User: The site on this nucleoside deaminase mixes charged and polar side chains with hydrophobic ones, so a binder has to cover nonpolar surface without stranding the polar groups beside it. My starting point is a helical minibinder of 71 residues.

Target: MNLKNIYRHEKYMELAIEKAKNGRDSESGGAFGAVIVHNDEIIVEVYNQVAGKNDPTQHAELLAIQEACKKIGKNKLKECILYTSCEPCMMCLGACYWAKFKAIYYGASAEDAKENGYVYSNSYFDMNSDLRRGEFHLIQLMRNEALEVWK

Starting binder: SARLALFAKTETDRDALGAVSFSIKEAVEDGDPEFGRTLREWLKKKGASPEFAAAALLEFAVQMDEWRRSQ

This is the structural model for those sequences.
């Protein structure tokens, strides 16, 4: 029996949150996870690797997009959904613009991240959040569970 | 939807609004008449207010009815 759409989205968000916990608990990782799904099939599951790769751009979302391109090609990303434990920062949102995901589910908001020491740019917060979230189809899901990663 | 947002009284309701709205749209596009039961169960599990839950179920019923008439 297939899970209905909203429970299916929760299943994939749980996986993204678990990857965030894996990254948190890894010497090479950070407390952020991402999953890309194509037609109800998991393509990528990753966590932040900024520390392990010594590269400030190795955010979970950017890494997930790059790995998904290798597996299924760039043109199929528009058929995918991204699930991320935390709302994408300015860099990752820019990558999402080109990916054209059908939707992006996120757990912790950028405001939540700020309260936990992960401060996005002033330019990011100067953007109208309703317009930003609307343009990229950013949908919050399982916020409390995502916040537990940082507690 | 804008109408459903007016019924989001609590933080829980507001946190659920996006997922509910998108899932209603998905279920209508799929023509899934059984989603109303799924939505009701999910909203109860999340602790949504009775007012928000009723509004969401009505919104699904209305959109589903409109979809059926357009077929």
């Amino acid at each position: 029996m297939n899970l209905k759409n909203i429970y299916r989205h929760e299943k994939y968000m749980e996986l993204a949150i678990e990857k965030a916990k894996n990254g948190r608990d890894s010497e090479s990782g950070g407390a952020f996870g991402a999953v890309i799904v194509h037609n109800d099939e998991i393509i990528v599951e990753v966590y932040n690797q900024v520390a392990g790769k010594n590269d400030p751009t190795q955010h979970a979302e950017l890494l997930a997009i790059q790995e998904a391109c290798k597996k299924i090609g760039k043109n199929k990303l528009k058929e995918c959904i991204l699930y991320t434990s935390c709302e994408p920062c300015m860099m990752c949102l820019g990558a999402c613009y080109w990916a054209k995901f059908k939707a992006i589910y996120y757990g912790a908001s950028a405001e939540d991240a700020k309260e936990n020491g992960y401060v996005y740019s002033n330019s990011y917060f100067d953007m109208n959040s309703d317009l930003r979230r609307g343009e990229f189809h950013l949908i919050q899901l399982m916020r409390n569970e995502a916040l537990e990663v940082w507690k | 939807s804008a109408r459903l947002a007016l019924f989001a009284k609590t933080e829980t309701d507001r946190d659920a609004l996006g997922a509910v709205s998108f899932s209603i749209k998905e279920a209508v596009e799929d023509g899934d008449p059984e989603f109303g039961r799924t939505l009701r169960e999910w909203l109860k599990k999340k602790g949504a207010s009775p007012e928000f839950a009723a509004a969401a179920l009505l919104e699904f019923a209305v959109q589903m009815d409109e979809w059926r008439r357009s077929q």

How does it sit on the target?

Expert: Every structure and outcome here is a computational prediction, with no assay behind it. The binder's second and third helices lie against the target's N-terminal stretch, from Lys4 to Glu10, and reach a neighbouring patch that includes target Tyr105, Ile139 and Arg143. Each step makes substitutions in the binder and is compared with the baseline, the best design up to that point.

User: Glu26, in helix 2, rests on target Asn5 and His9 and hydrogen-bonds to His9. Thr38, in helix 3, lies against target Lys4 and Tyr7. Would Glu26 to Gln with Thr38 to Val strengthen the grip?

Expert: No, the predicted grip is far weaker. Gln26 keeps the hydrogen bond but loses the packing, while Val38 touches the same residues as before. The missing carboxylate may matter, though the two substitutions cannot be separated here.

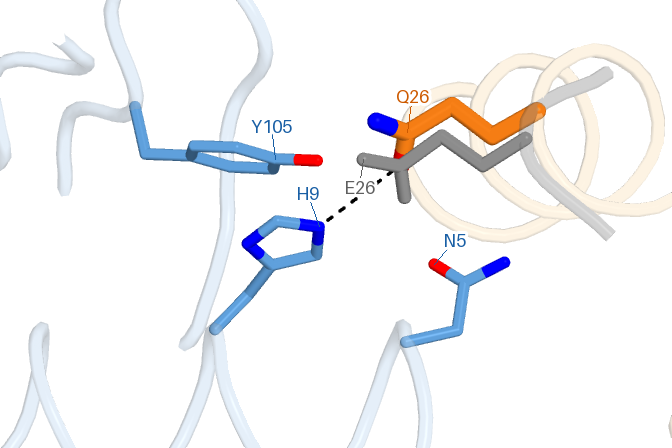
Glu26 to Gln beside target Asn5, His9 and Tyr105, with the old side chain gray, the new one orange and target residues blue. In every panel, a dashed line is a polar contact in that particular model; the description keeps to bonds found in a majority of the models.

User: Phe22 covers target Ala103, Tyr105 and Ile139, the loop residue Asp32 forms a salt bridge with target Lys4, and Phe35 touches target Asn5. True or false: Phe22 to Lys, Asp32 to Gly and Phe35 to Tyr together strengthen binding.

Expert: False; predicted binding is much weaker, and no reliable bound arrangement emerges. Putting a charge on a hydrophobic patch and removing a salt bridge are both plausible causes.

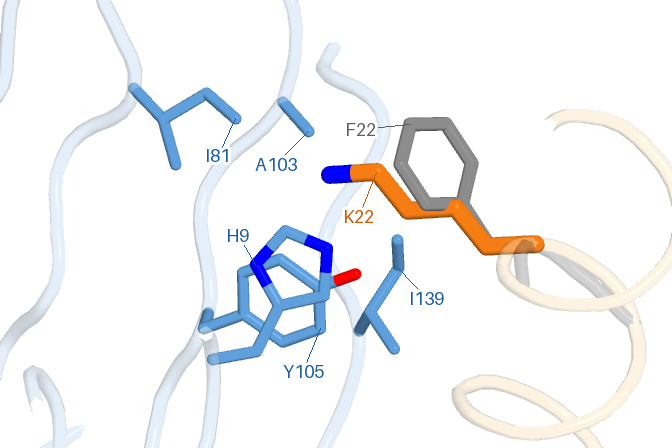
Phe22 to Lys, laid onto the earlier design's pose, near target Ala103, Tyr105 and Ile139.

User: Should I prioritize Phe35 to Tyr alone, where the ring touches target Asn5?

Expert: Yes, predicted binding rises, and this becomes the baseline. Tyr35 hydrogen-bonds to Asn5 and packs against target Lys4, Asn5 and Ile6. Tyrosine keeps the ring and adds a hydroxyl, which probably suits this partly polar surface. The previous loss therefore more likely came from positions 22 or 32.

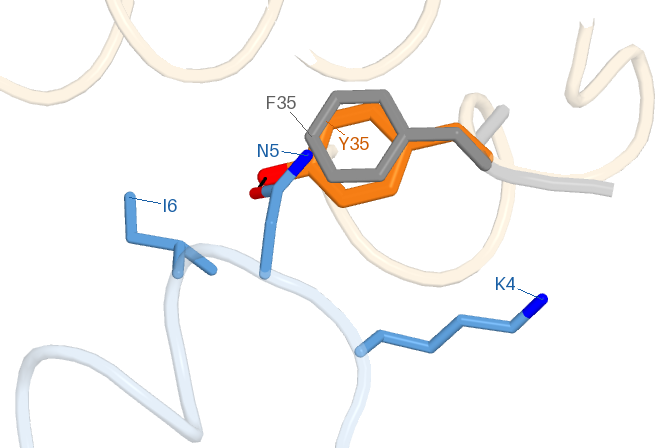
Phe35 to Tyr beside target Lys4, Asn5 and Ile6.

User: Asp15 only grazes target Gln140 and Arg143, while Ala16 and Met64 have no lasting contact with the target. Classify the effect of Asp15 to Glu, Ala16 to Asn and Met64 to Phe as increased, decreased or unchanged binding.

Expert: Increased, by prediction, and all three are carried forward. The longer Glu15 lies against Arg143, while Asn16 and Phe64 make no steady contact. Meanwhile Glu26 loses its packing on target Asn5, and Tyr35 loses its hydrogen bond and its contact with target Ile6. The contacts do not clearly explain the gain.

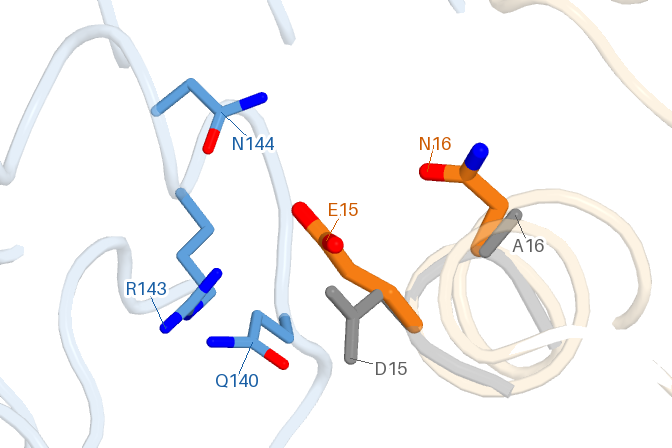
Asp15 to Glu and Ala16 to Asn, with target Gln140, Arg143 and Asn144.

User: Glu26 still touches and hydrogen-bonds to target His9. Can you tell me whether Glu26 to Leu improves or worsens binding?

Expert: It worsens predicted binding sharply. Leu26 hardly reaches His9, and its side chain cannot hydrogen-bond. The binder also loses the bond from Ser23 to target Asn5 and the contacts of Asp32 and Thr38 with target Lys4, despite new links to target Tyr7 and Glu10. Glu26 seems to help hold this whole edge in place.

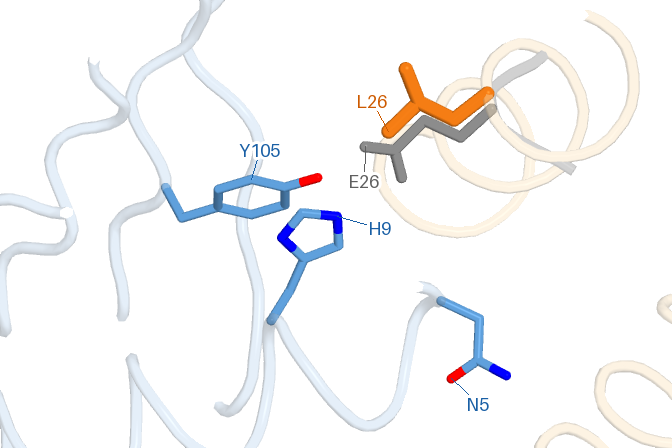
Glu26 to Leu beside target Asn5, His9 and Tyr105.

User: Glu15 rests on target Arg143, Glu26 bonds to target His9, and Tyr35 lies on target Lys4 and Asn5. With Glu15 to Asp, Glu26 to Gln and Tyr35 to Ser, does the variant lose or gain affinity?

Expert: It loses a great deal of predicted affinity, and its placement on the target is uncertain. Gln26 again accompanies a large drop, but serine also removes the ring at 35, so the cause may be shared.

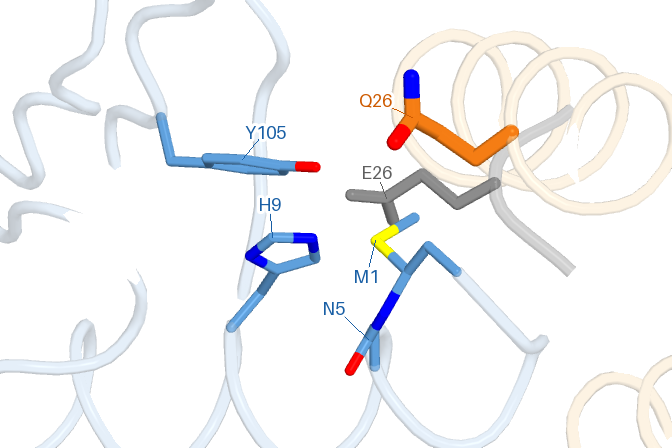
Glu26 to Gln with target Met1, Asn5, His9 and Tyr105.

User: Ala27, in helix 2, just brushes target Asn5. Would Ala27 to Leu strengthen the grip?

Expert: No, the modelled grip weakens greatly, with no dependable docking position. This single substitution suggests there is little room here: a light contact need not mean a cavity waiting to be filled.

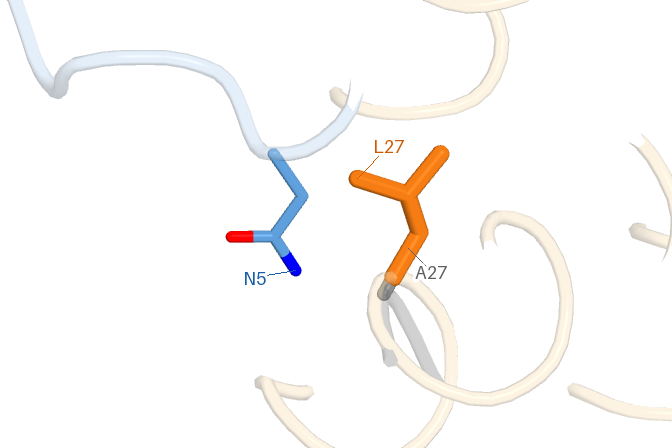
Ala27 to Leu beside target Asn5.

User: Ser23 makes a backbone hydrogen bond with target Asn5 and touches target Ile6. Ala27 brushes Asn5, and Thr38 lies on target Lys4 and Tyr7. True or false: Ser23 to Phe, Ala27 to Asn and Thr38 to Gln strengthen binding.

Expert: False; computed binding falls steeply. Phe23 still touches Ile6 but loses the hydrogen bond, Asn27 only skims Asn5, and Gln38 scarcely meets Lys4. The Asp32 salt bridge goes too, along with packing by Glu15 and Glu26. Three larger side chains may be holding the helices off the target.

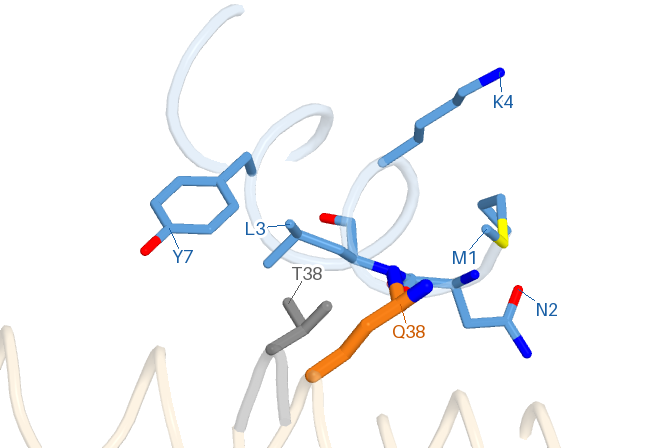
Thr38 to Gln with target Met1, Asn2, Leu3, Lys4 and Tyr7.

User: Glu15 lies against target Arg143, and Gly18, about a turn along helix 2, hardly touches target Ile139. Should I prioritize Glu15 to Ala with Gly18 to Asp?

Expert: Yes, binding is predicted to rise, and the pair joins the baseline. Ala15 still touches Arg143, while Asp18 packs against Ile139 and forms a salt bridge with target Arg133. Binder Lys46 gains a bridge to target Glu145, and Glu26 and Tyr35 recover their packing and hydrogen bond, respectively, with target Asn5. Phe22 leaves target Ala103. The charge pair at 18 is an appealing explanation, but it is not isolated.

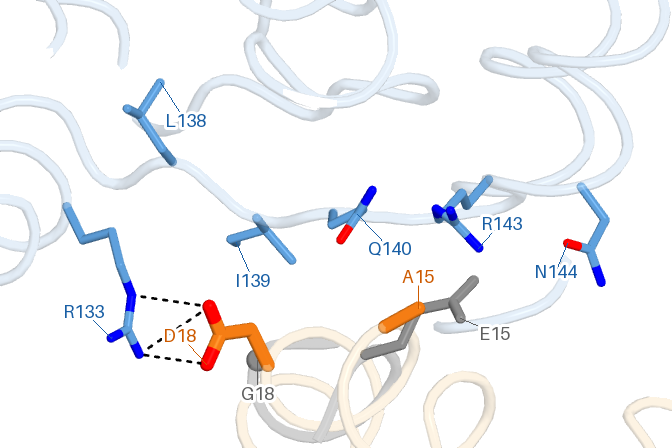
Glu15 to Ala and Gly18 to Asp near target Arg133, Ile139 and Arg143.

User: Ala15 touches target Arg143, Asp18 engages target Arg133 and Ile139, and Glu59, in helix 4, has no steady partner on the target. How would you classify Ala15 to Tyr, Asp18 to Gly and Glu59 to Asp: increased, decreased or unchanged?

Expert: Predicted binding is greatly decreased. Tyr15 touches Arg143 and Asp59 remains uninvolved, but Gly18 gives up the Arg133 bridge and most of the Ile139 contact. The bridges from Glu11 to Arg143 and from Lys46 to target Glu145 also vanish. That fits a useful role for Asp18, although the bulky tyrosine could contribute.

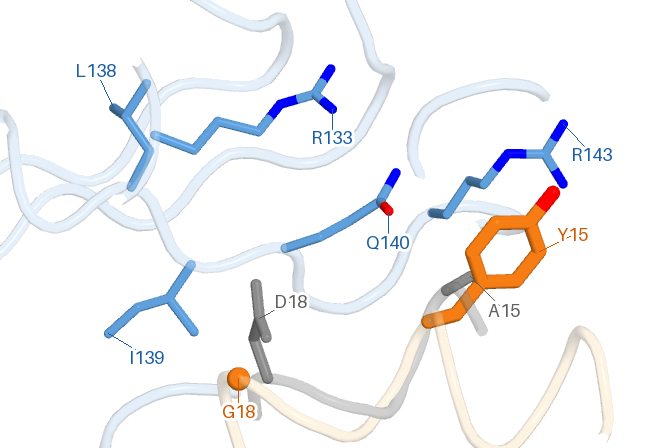
Asp18 to Gly and Ala15 to Tyr near target Arg133, Ile139 and Arg143.

User: Ser1 has no regular target contact, Glu11 forms a salt bridge with target Arg143, and Tyr35 bonds to target Asn5. Do Ser1 to Gln, Glu11 to Asp and Tyr35 to Phe improve or worsen binding?

Expert: They worsen it in the prediction. Gln1 stays uninvolved, and Asp11 loses the bridge, probably because it is one carbon shorter. Phe35 keeps its packing on Asn5 but loses the hydrogen bond. Ser23 gains a bond to Asn5, which apparently does not compensate.

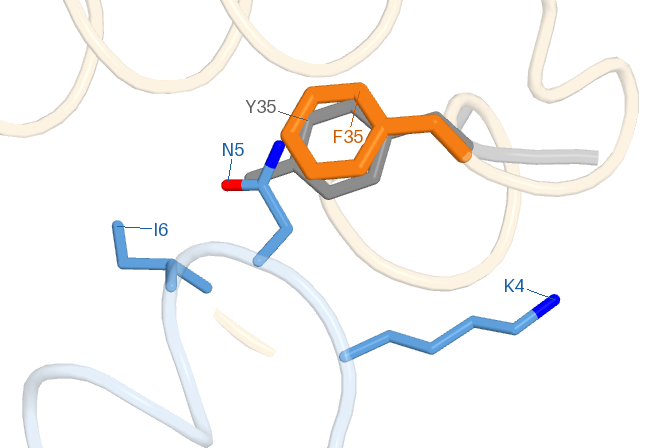
Tyr35 to Phe beside target Lys4, Asn5 and Ile6.

User: Glu11 pairs with target Arg143, and Asp32 with target Lys4. Trp42, in helix 3, covers target Ile6, Tyr7 and Glu10 and hydrogen-bonds to Glu10. Is affinity lost or gained with Glu11 to Gln, Asp32 to Lys and Trp42 to Phe?

Expert: Much of the predicted affinity is lost, and no convincing complex forms. Glutamine removes a charge, lysine would face another lysine, and phenylalanine lacks the indole NH that can donate to Glu10. Any of these could be responsible.

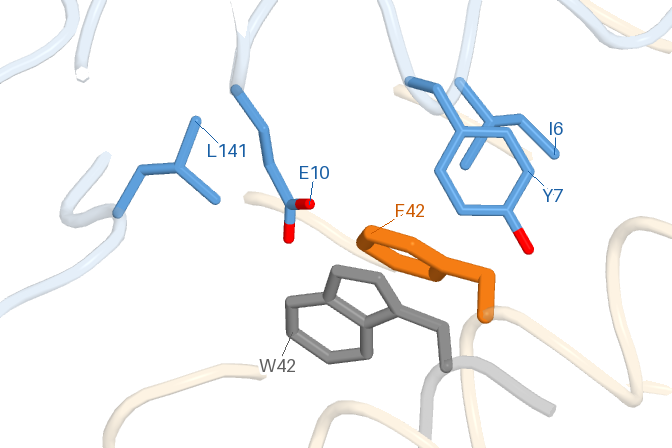
Trp42 to Phe with target Ile6, Tyr7, Glu10 and Leu141.

User: Ala15 touches target Arg143, Glu26 meets target Asn5 and His9, and Lys46 bridges target Glu10 and Glu145. Would Ala15 to Glu, Glu26 to Asn and Lys46 to Phe tighten the grip?

Expert: No, the expected grip is far weaker, and the binder finds no settled position. Glu15 was tolerated earlier, though without Asp18 nearby. Suspicion falls more on the shorter, neutral Asn26 and on placing a nonpolar ring beside two target carboxylates.

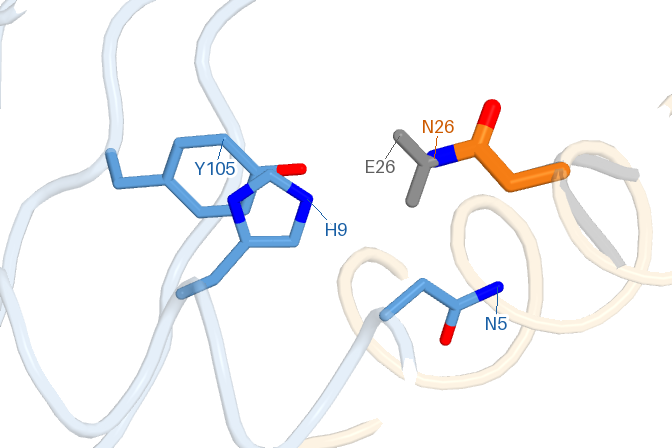
Glu26 to Asn, laid onto the earlier design's pose, beside target Asn5, His9 and Tyr105.

User: Ala15 and Glu26 have those same partners, and Glu41 grazes target Tyr7. True or false: Ala15 to Leu, Glu26 to Phe and Glu41 to Gln strengthen binding.

Expert: False; modelled binding is much weaker. Leu15 touches target Arg143, and Gln41 packs on Tyr7 with a backbone hydrogen bond. Phe26, however, leaves target His9 for target Leu3 and Lys4. Several new contacts form around Lys4, while Ser23 and Tyr35 lose their bonds to target Asn5. The rearranged contacts seem a poor replacement for the original polar network.

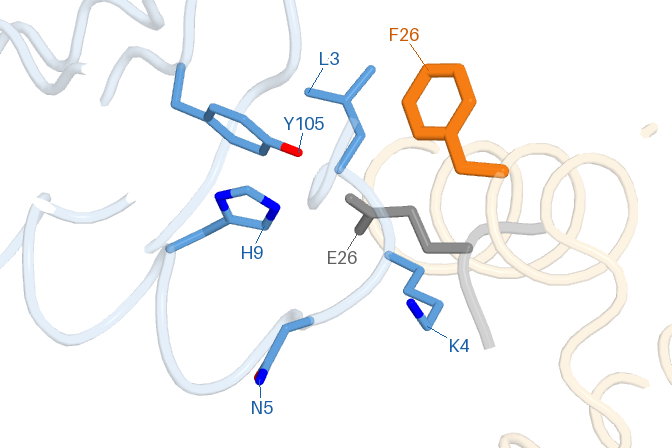
Glu26 to Phe with target Leu3, Lys4, Asn5, His9 and Tyr105.

User: Ala15 sits against target Arg143, and Ala19 lightly touches target Ile6, Ile139, Gln140 and Leu141. Should I prioritize Ala15 to Arg with Ala19 to Val?

Expert: No, predicted binding falls. Val19 packs against Ile6, Ile139 and Leu141, and Arg15 hydrogen-bonds to Gln140. But Arg15 also brings positive charge close to Arg143, and the bridges from Glu11 to Arg143 and from Lys46 to target Glu145 are lost. Repulsion may outweigh the added packing; valine's effect alone is unknown.

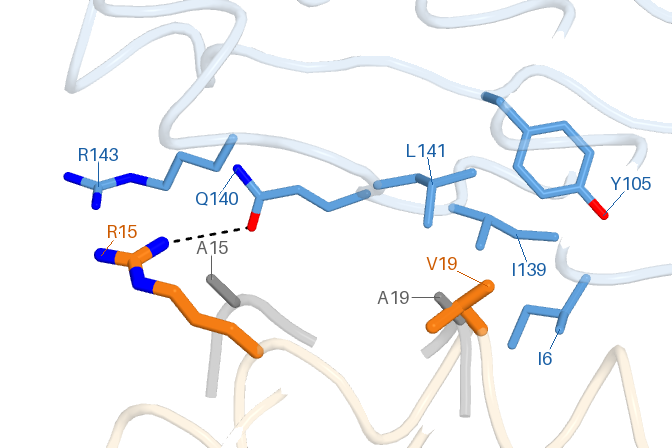
Ala19 to Val and Ala15 to Arg near target Ile6, Ile139, Gln140, Leu141 and Arg143.

User: Glu11 pairs with target Arg143, Phe22 rests on target Ile139, and Glu26 meets target Asn5 and His9. Is binding increased, decreased or unchanged by Glu11 to Asn, Phe22 to Asn and Glu26 to Ala?

Expert: Heavily decreased in the prediction, with no trustworthy binding geometry. A salt bridge, a hydrophobic contact and a hydrogen bond probably all go at once, so their costs cannot be told apart.

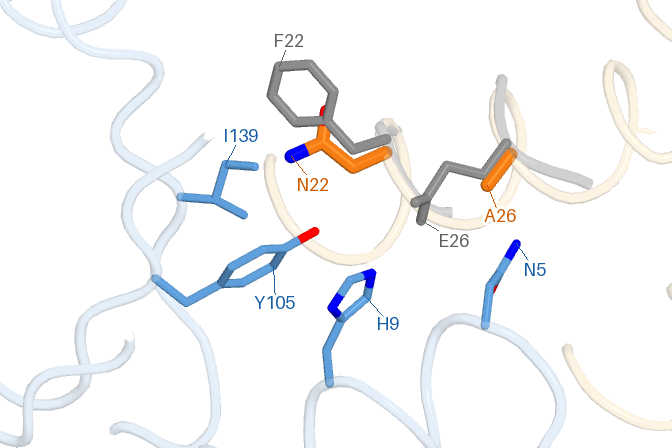
Glu26 to Ala and Phe22 to Asn, laid onto the earlier design's pose, near target Asn5, His9, Tyr105 and Ile139.

User: Glu11 bridges to target Arg143, and Tyr35 packs on and bonds to target Asn5. Can you tell me whether Glu11 to Asp with Tyr35 to Ile improves or worsens binding?

Expert: It worsens predicted binding severely. Asp11 again has no steady contact, and Ile35 only skims target Lys4 and Asn5. The drop is larger than when Asp11 accompanied Phe35 and Gln1, which suggests that the ring matters as well as the hydroxyl.

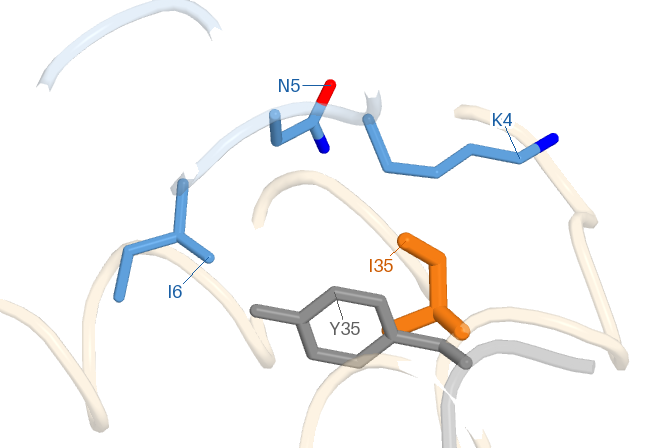
Tyr35 to Ile beside target Lys4, Asn5 and Ile6.

User: Which design comes out best overall?

Expert: The baseline from the ninth step. Relative to the start, it carries Asp15 to Ala, Ala16 to Asn, Gly18 to Asp, Phe35 to Tyr and Met64 to Phe. It is predicted to bind far better, with a confidently modelled interface.

Final binder: SARLALFAKTETDRANLDAVSFSIKEAVEDGDPEYGRTLREWLKKKGASPEFAAAALLEFAVQFDEWRRSQ

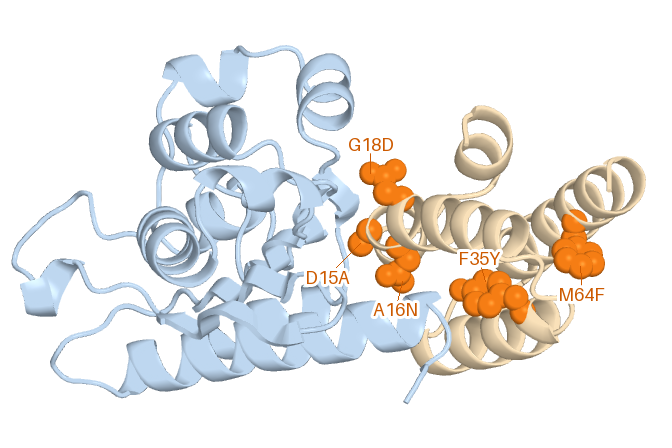
The final complex, with the target pale blue, the binder pale orange and side chains that differ from the start as orange spheres.

User: What does this target want from a binder?

Expert: The predictions favor a small hydrophobic centre surrounded by matched polar partners. Binder Phe22 covers target Ile139, and Trp42 covers target Ile6 and Tyr7 while bonding to Glu10. Around them, the binder's Glu11, Asp18 and Asp32 meet target Arg143, Arg133 and Lys4, respectively, and its Lys46 meets target Glu10 and Glu145. These roles rest on contacts and combined substitutions.

Single substitutions give firmer support for tyrosine at 35 and alanine at 27, both beside target Asn5, and for glutamate at 26, against target His9. Every variant that replaced Glu26 fared far worse. Compact Ser23 and Thr38 complete that edge.

The predictions argue against bulk at 27, losing the ring at 35, shortening Glu11, and placing positive charge beside target Arg143 or Lys4. They favor keeping the polar network intact over adding contacts that disturb it.